Scientist: The target is ChrR, an anti-ECF sigma factor from Reinekea: MFKRIAVHDLLDLEKTLKQRRWQELRPRVHVSYFYRENDDGMSAALLHYEADARVAAHEHIGYENIFILHGSQQDANGIYKKGSLLIHSKDTIHDVYSKDGCLALAIWQNPVQFI

The starting nanobody, numbered sequentially like the target, is: QVQLVETGGGLVQTGGSLRLSCKASGRTSSIFANGWFRQAPGKERDFVAKISWVTGTTTYADSVKGRFTISRDNASNMVYLLMNNLKPEDTAVYYCAASNDPFGRYKKEEDYDYWGQGTQVTVSS

Colleague: All structures and binding outcomes here are computational predictions, and none has been measured.

Scientist: The first step makes W53L, G56K and E109P in the binder. Trp53 grazes target Lys18, while Gly56 and Glu109 have no steady contact. How does predicted affinity change?

Colleague: It rises, so all three mutations are kept. None of the new residues touches the target steadily, so their contacts don't explain the gain.

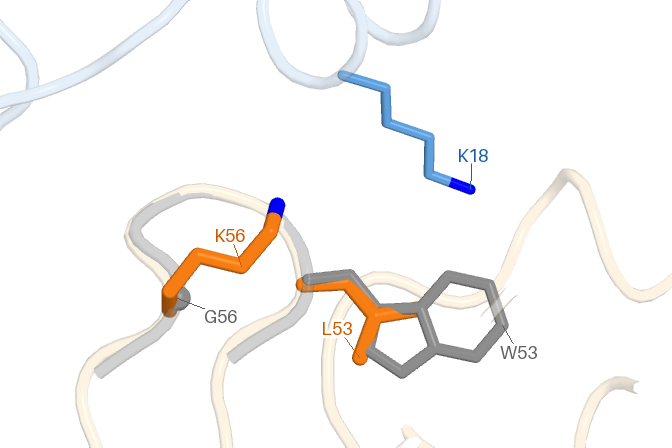
W53L and G56K near target Lys18, with old side chains gray, new ones orange and target residues blue. Dashes in these pictures mark polar contacts in a single prediction; a bond that most other predictions lack is treated as absent in the text.

Scientist: Next come S29D, F32M and G104L. The binder's Ser29 backbone hydrogen-bonds to target Lys18, Phe32 rests against target Glu14, Leu17 and Lys18, and Gly104 brushes target Glu50. Does the binder become less sticky?

Colleague: Yes, it is predicted to, so these are dropped. Asp29 keeps the bond and Leu104 adds little, but Met32 loses target Leu17, and binder Pro102 and Arg105 lose some packing. Flexible methionine may cover the target's helix less well than a flat ring.

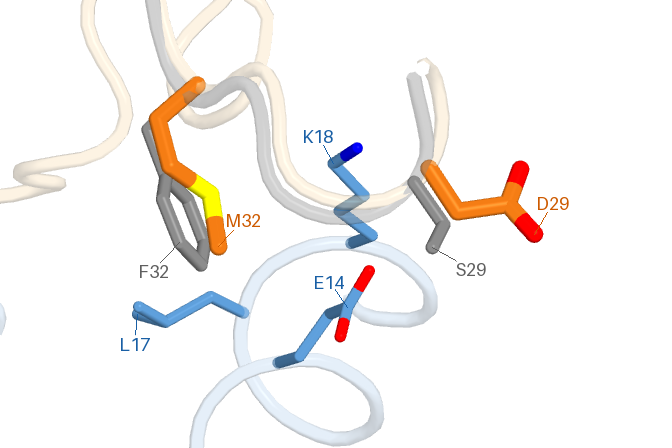
F32M and S29D beside target Glu14, Leu17 and Lys18.

Scientist: Consider V54F, G104W and R105K. Val54 lies against target Leu17 and Trp22, and Gly104 skims target Glu50. Arg105 sits near the target's Arg28, touches its Ala51 and forms a salt bridge with its Asp52. Tighter, looser or the same?

Colleague: Far looser in the prediction, so none is kept. Phe54 adds target His48 and Trp104 makes only glancing contacts, while Lys105 loses the salt bridge. That loss or the added bulk could be responsible.

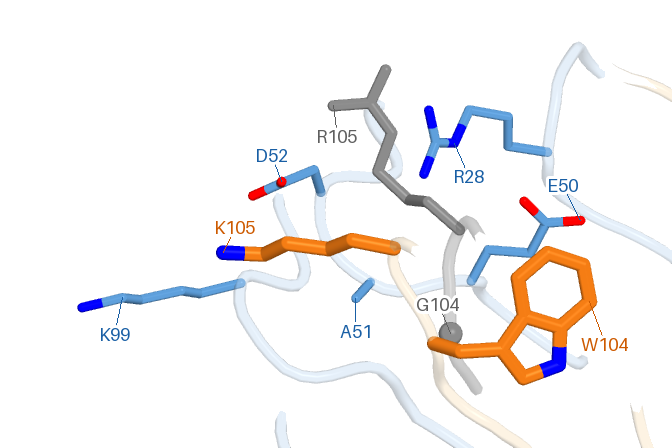
R105K and G104W with target Arg28, Glu50, Ala51 and Asp52.

Scientist: Suppose we swap in T57I, G104K and R105P. Thr57 just reaches target His30, Gly104 grazes target Glu50, and Arg105 meets target Ala51 and Asp52. Does the binder hold on any differently?

Colleague: Not really. The predicted hold is about equal, and the best design so far stands. Ile57 settles against target His30 and Pro105 against target Glu50, which Lys104 only brushes. The new packing may offset the lost salt bridge.

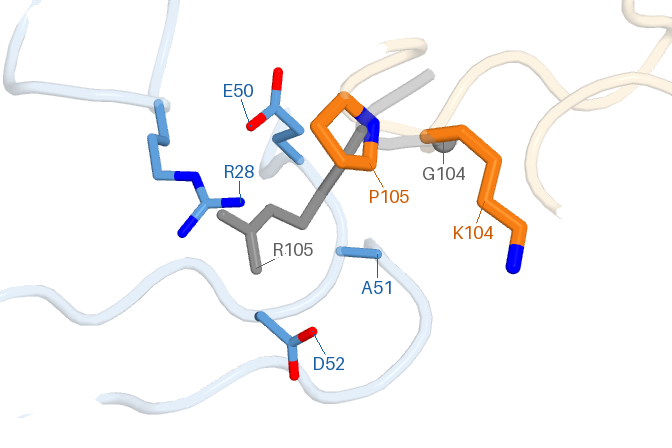
R105P and G104K with target Arg28, Glu50, Ala51 and Asp52.

Scientist: What would you expect from S30D and F32H? Ser30 lightly touches target Glu14 and Lys18, and Phe32 covers both, along with target Leu17.

Colleague: Probably weaker binding, so both are discarded. His32 trades its packing for a hydrogen bond to target Glu14, and Asp30 puts a like charge near that glutamate. The binder's backbone bonds from Ser29 and Ile31 to target Lys18 also disappear. Repulsion and lost nonpolar contact may both contribute.

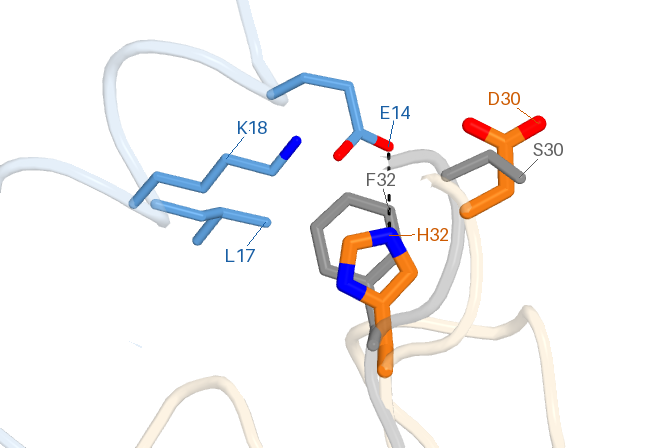
F32H and S30D beside target Glu14, Leu17 and Lys18.

Scientist: Now S30H, F103L and R105Y. Ser30 skims target Glu14 and Lys18, and Arg105 pairs with target Asp52. Phe103 nestles among target Leu13, His48, His70, Gly101, Cys102 and Leu103, bonding backbone to backbone with target Ala51. What happens to predicted affinity?

Colleague: It falls, and the mutations are left behind. The new leucine keeps the backbone bond but misses target Leu13 and Leu103, suggesting an underfilled pocket. Tyr105 lies against target Arg28 and Ala51 without the salt bridge, and His30 remains peripheral.

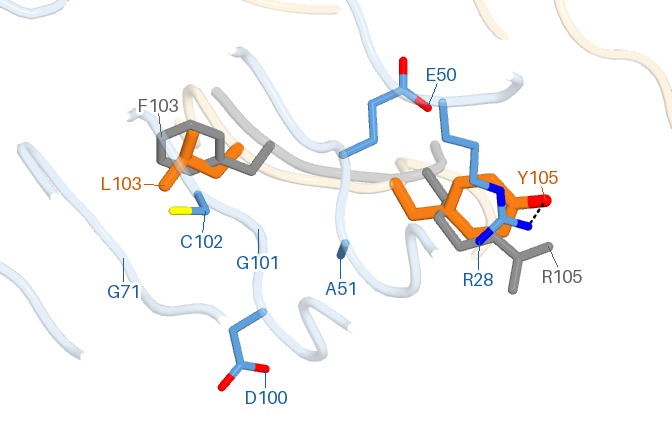
F103L and R105Y with target Arg28, Ala51, Gly101 and Cys102.

Scientist: Take D101N, P102G and K108R. Binder Asp101 and Lys108 have no lasting contact. Pro102 touches target Leu13 and Leu17, and its backbone bonds to target His48. Is this variant less sticky?

Colleague: No, it is predicted to be stickier and becomes the best design so far. Gly102 keeps the bond and binder Phe103 now reaches target Leu17, although binder Arg105 loses its salt bridge. Removing the proline ring may let Phe103 settle in better, but the three mutations aren't tested separately.

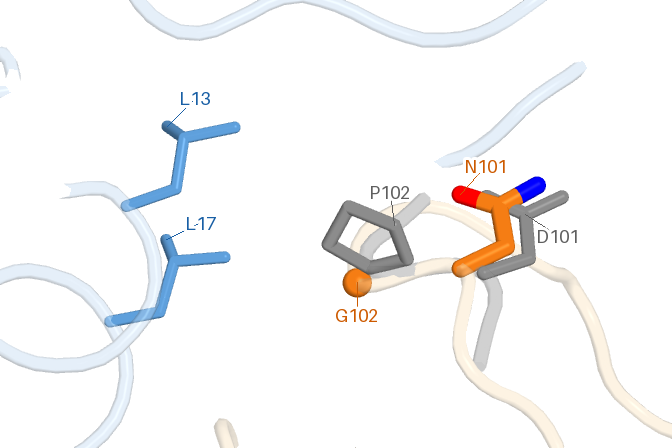
P102G and D101N near target Leu13 and Leu17.

Scientist: What is the verdict on S29Y, F32L and V54I? Ser29 bonds to target Lys18, Phe32 spans target Glu14, Leu17 and Lys18, and Val54 meets target Leu17 and Trp22.

Colleague: Much looser predicted binding, so they are dropped. Tyr29 and Ile54 preserve their positions' contacts, but Leu32 retains only target Lys18, and binder Phe103 loses target Leu17. Leucine seems to lack the breadth to cover this helix.

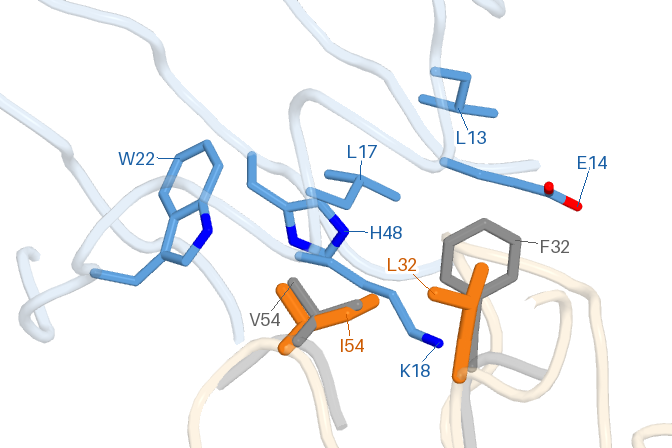
F32L and V54I with target Glu14, Leu17, Lys18 and Trp22.

Scientist: With R27K, S30G and F103L, does the hold change? Arg27 forms a salt bridge with target Glu14, Ser30 grazes target Glu14 and Lys18, and Phe103 occupies its pocket.

Colleague: Yes, the modelled hold is far weaker, and none carries forward. Lys27 has no steady contact, and Gly30 stays marginal. The leucine keeps its backbone bond but packs only against target Gly101 and Cys102. New salt bridges, from binder Lys50 and Arg105 to target Glu50 and Asp52 respectively, apparently cannot compensate.

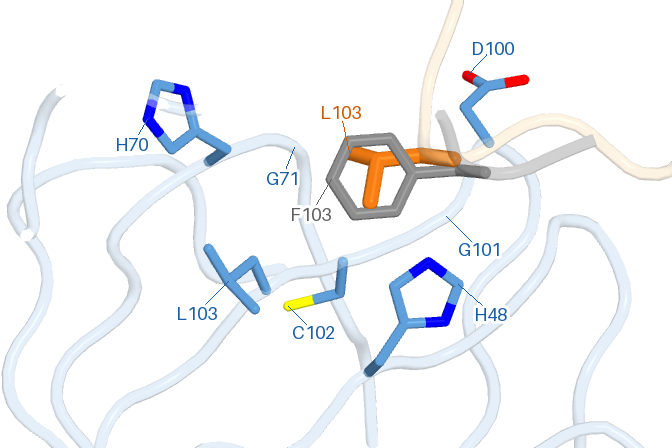
F103L among target His48, His70, Gly101, Cys102 and Leu103.

Scientist: What should F32L and R105Q do to binding? Phe32 covers target Glu14, Leu17 and Lys18. Arg105 now leans on target Ala51 and the similarly charged Arg28.

Colleague: They are expected to weaken it, so neither stays. Gln105 removes the charge conflict and hydrogen-bonds to the target's Arg28 and Ala51 backbone. However, Leu32 touches only target Lys18, and binder Ile31 loses its bond to that lysine. The losses at the helix probably outweigh the gains.

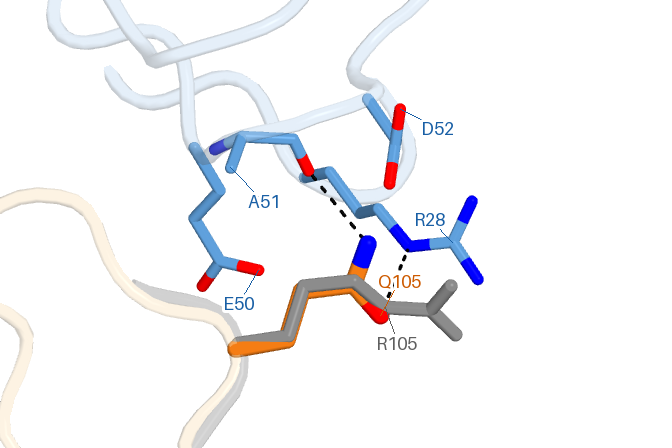
R105Q with target Arg28, Glu50, Ala51 and Asp52.

Scientist: This step makes S29D, S30R and G102Y. The backbones of Ser29 and Gly102 bond to target Lys18 and His48 respectively, and Ser30 skims the target's helix. How does predicted affinity respond?

Colleague: It falls sharply, and the set is discarded. Both bonds survive, Arg30 forms a salt bridge with target Glu14, and Tyr102 contacts target Leu13, Glu14, Leu17 and His70. Yet binder Phe103 loses target Leu17, so tyrosine may be crowding its neighbour. Asp29 may also repel target Glu14.

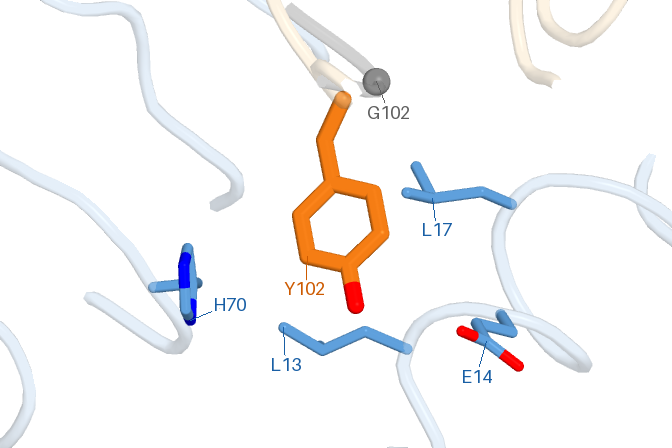
G102Y with target Leu13, Glu14, Leu17 and His70.

Scientist: Do L53T, G102F and G104R make the binder less sticky? Leu53 has no steady partner, Gly102 bonds to target His48, and Gly104 brushes target Glu50.

Colleague: Yes, far less by prediction, so they are set aside. No reliable bound arrangement emerges, leaving the new contacts unknown. Crowding at binder position 102 is one possible cause.

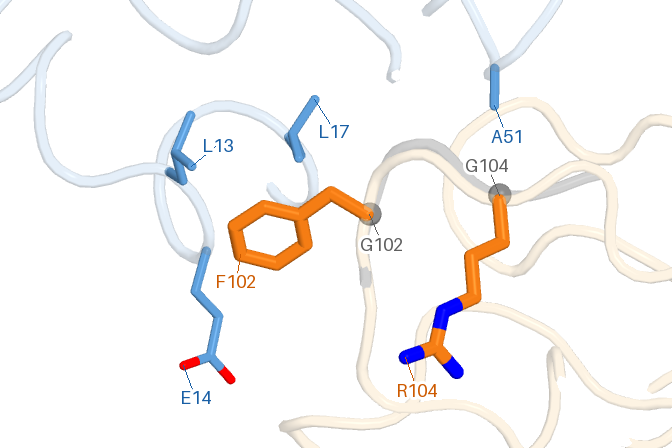
G102F and G104R with target Leu13, Glu14, Leu17 and Ala51.

Scientist: Then S29D and F103L, where Ser29 bonds to target Lys18 and Phe103 fills the pocket. Tighter, looser or unchanged?

Colleague: Far looser, as computed, so neither is retained. Asp29 loses the bond, and the new leucine misses target Leu13, Leu17 and Leu103. Binder Lys50 and Arg105 again gain salt bridges, which seem a poor substitute for that hydrophobic contact.

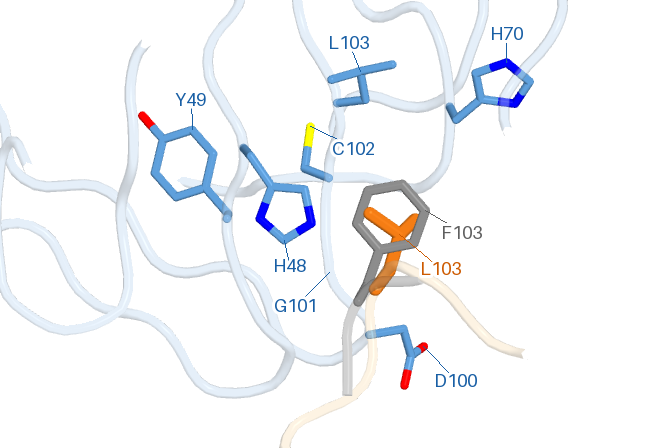
F103L among target His48, Tyr49, His70, Cys102 and Leu103.

Scientist: If we swap in just G104K and R105P, is the hold any different? Gly104 grazes target Glu50, and Arg105 rests against target Arg28 and Ala51.

Colleague: Yes, the binder is predicted to hold on better, making this the best design so far. Both new residues only brush target Glu50, while binder Lys56 gains a hydrogen bond to the target's Lys18 backbone. Proline may stiffen the loop and relieve repulsion from target Arg28. The pair makes no clear difference in the earlier step with T57I, perhaps because there Arg105 has a salt bridge to lose.

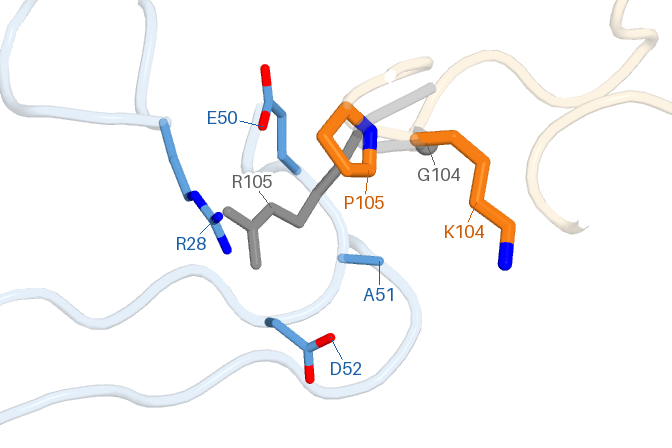
R105P and G104K beside target Arg28, Glu50, Ala51 and Asp52.

Scientist: What do you expect of V54T and F103W? Val54 touches target Leu17 and Trp22, and Phe103 sits in the pocket by target His48 and His70.

Colleague: Probably much weaker binding, so both are dropped. The binder's placement is too uncertain to assign contacts. Tryptophan may overfill the pocket, and threonine brings a hydroxyl to a nonpolar patch.

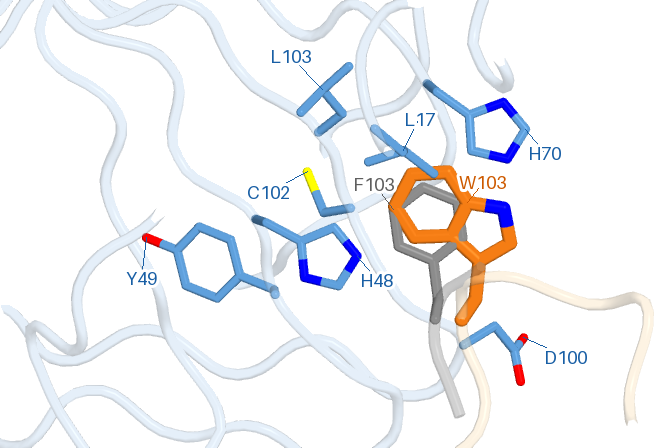
F103W among target Leu17, His48, His70, Cys102 and Leu103.

Scientist: Describe the predicted affinity with S30Q, G102Y and F103D. Ser30 skims the target's helix, Gly102 bonds to target His48, and Phe103 fills the pocket.

Colleague: It falls steeply, and nothing is kept. There is no trustworthy pose, but burying aspartate's charge among the target's leucines would likely be costly, and Tyr102 may add crowding.

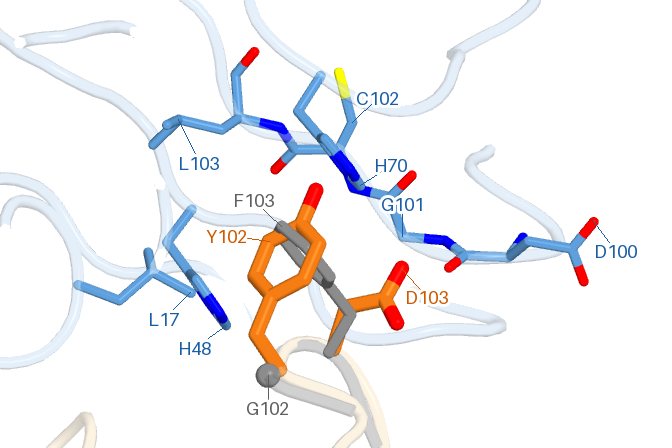
F103D and G102Y laid onto the earlier design's pose, with target Leu17, His48, His70 and Leu103.

Scientist: How about S29E and G102A, where the old backbones bond to target Lys18 and His48 respectively? Does stickiness drop?

Colleague: Yes, predicted binding is weaker, so the best design so far stands. Both bonds persist, but binder Lys56 loses its bond to target Lys18, and binder Phe103 loses target Leu17. Even a methyl group may disturb Phe103, though Glu29 could share the blame.

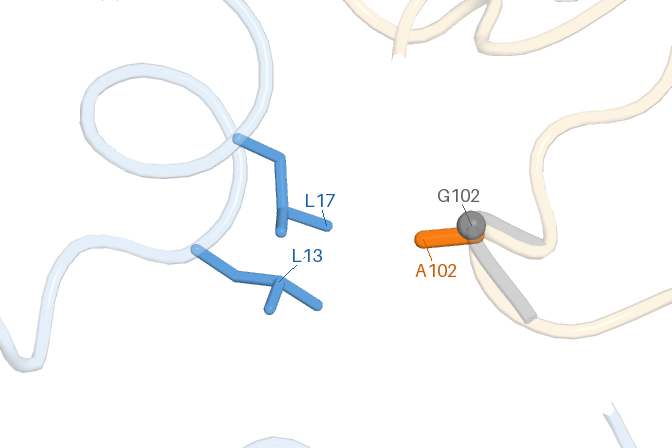
G102A near target Leu13 and Leu17.

Scientist: Give a verdict on F32N, V54I and F103I. Phe32 covers the target's helix, Val54 meets target Leu17 and Trp22, and Phe103 occupies the pocket.

Colleague: Far looser by prediction, so all are discarded. No dependable complex is modelled. Replacing both aromatic rings plausibly removes too much packing surface.

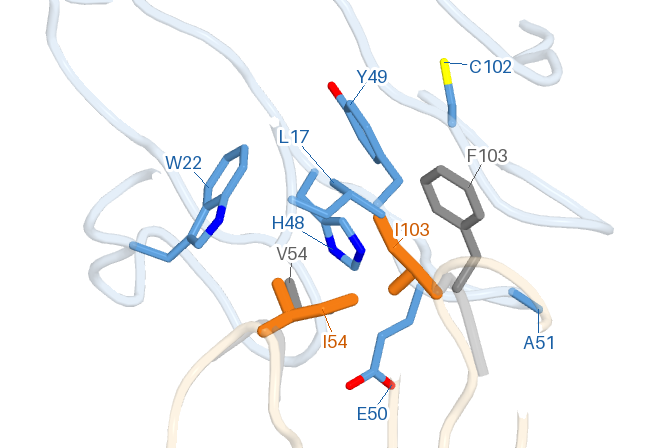
F103I and V54I laid onto the earlier design's pose, with target Leu17, Trp22, His48 and Cys102.

Scientist: Would S29F and F32W change the hold? Ser29 bonds to target Lys18, and Phe32 lies across target Glu14, Leu17 and Lys18.

Colleague: Yes, the predicted hold weakens greatly, and neither stays. Both new residues keep those contacts, and binder Val54 adds target His48, so the contacts don't explain the drop. The larger side chains may fit awkwardly.

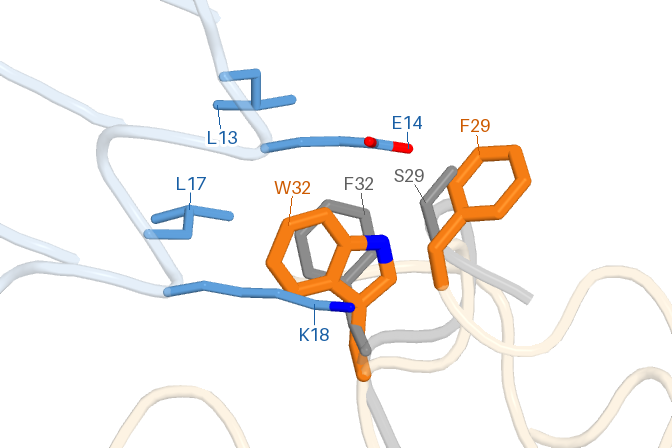
F32W and S29F with target Leu13, Glu14, Leu17 and Lys18.

Scientist: Which design is best overall?

Colleague: The one carrying W53L, G56K, D101N, P102G, G104K, R105P, K108R and E109P. Its interface is confidently modelled, and it is predicted to bind far better than the start: QVQLVETGGGLVQTGGSLRLSCKASGRTSSIFANGWFRQAPGKERDFVAKISLVTKTTTYADSVKGRFTISRDNASNMVYLLMNNLKPEDTAVYYCAASNNGFKPYKRPEDYDYWGQGTQVTVSS

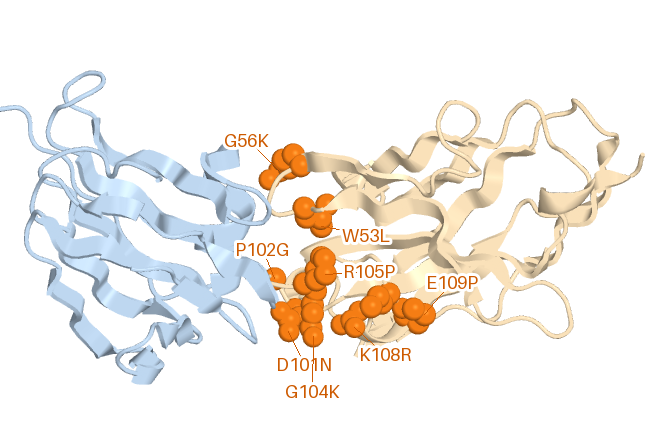
The final complex, with the target pale blue, the binder pale orange and side chains that differ from the start as orange spheres.

Scientist: So what does this target want from a binder?

Colleague: The predictions favor two binder phenylalanines. Phe103 in CDR3 fills the pocket lined by target Leu13, Leu17, His48, His70, Gly101, Cys102 and Leu103, while its backbone bonds to target Ala51. Phe32 in CDR1 covers target Glu14, Leu17 and Lys18. Every variant replacing either fares worse, whether the replacement is aliphatic, polar or larger, though always alongside other mutations.

They also favor glycine at binder position 102, which bonds to target His48 and seems to leave room for Phe103, and a compact, nonpolar Val54 against target Leu17 and Trp22. Around this core, binder Arg27 pairs with target Glu14, and binder Thr55 rests on target His30. Target Lys18 is held by the binder's Ser29 and Ile31 backbones and its Lys56. At the rim, binder Lys104 and Pro105 are favored together once Gly102 and its companion mutations are present.

The predictions argue against acidic residues at binder positions 29 and 30 near target Glu14, added bulk at 102, and giving up aromatic packing for extra salt bridges or hydrogen bonds.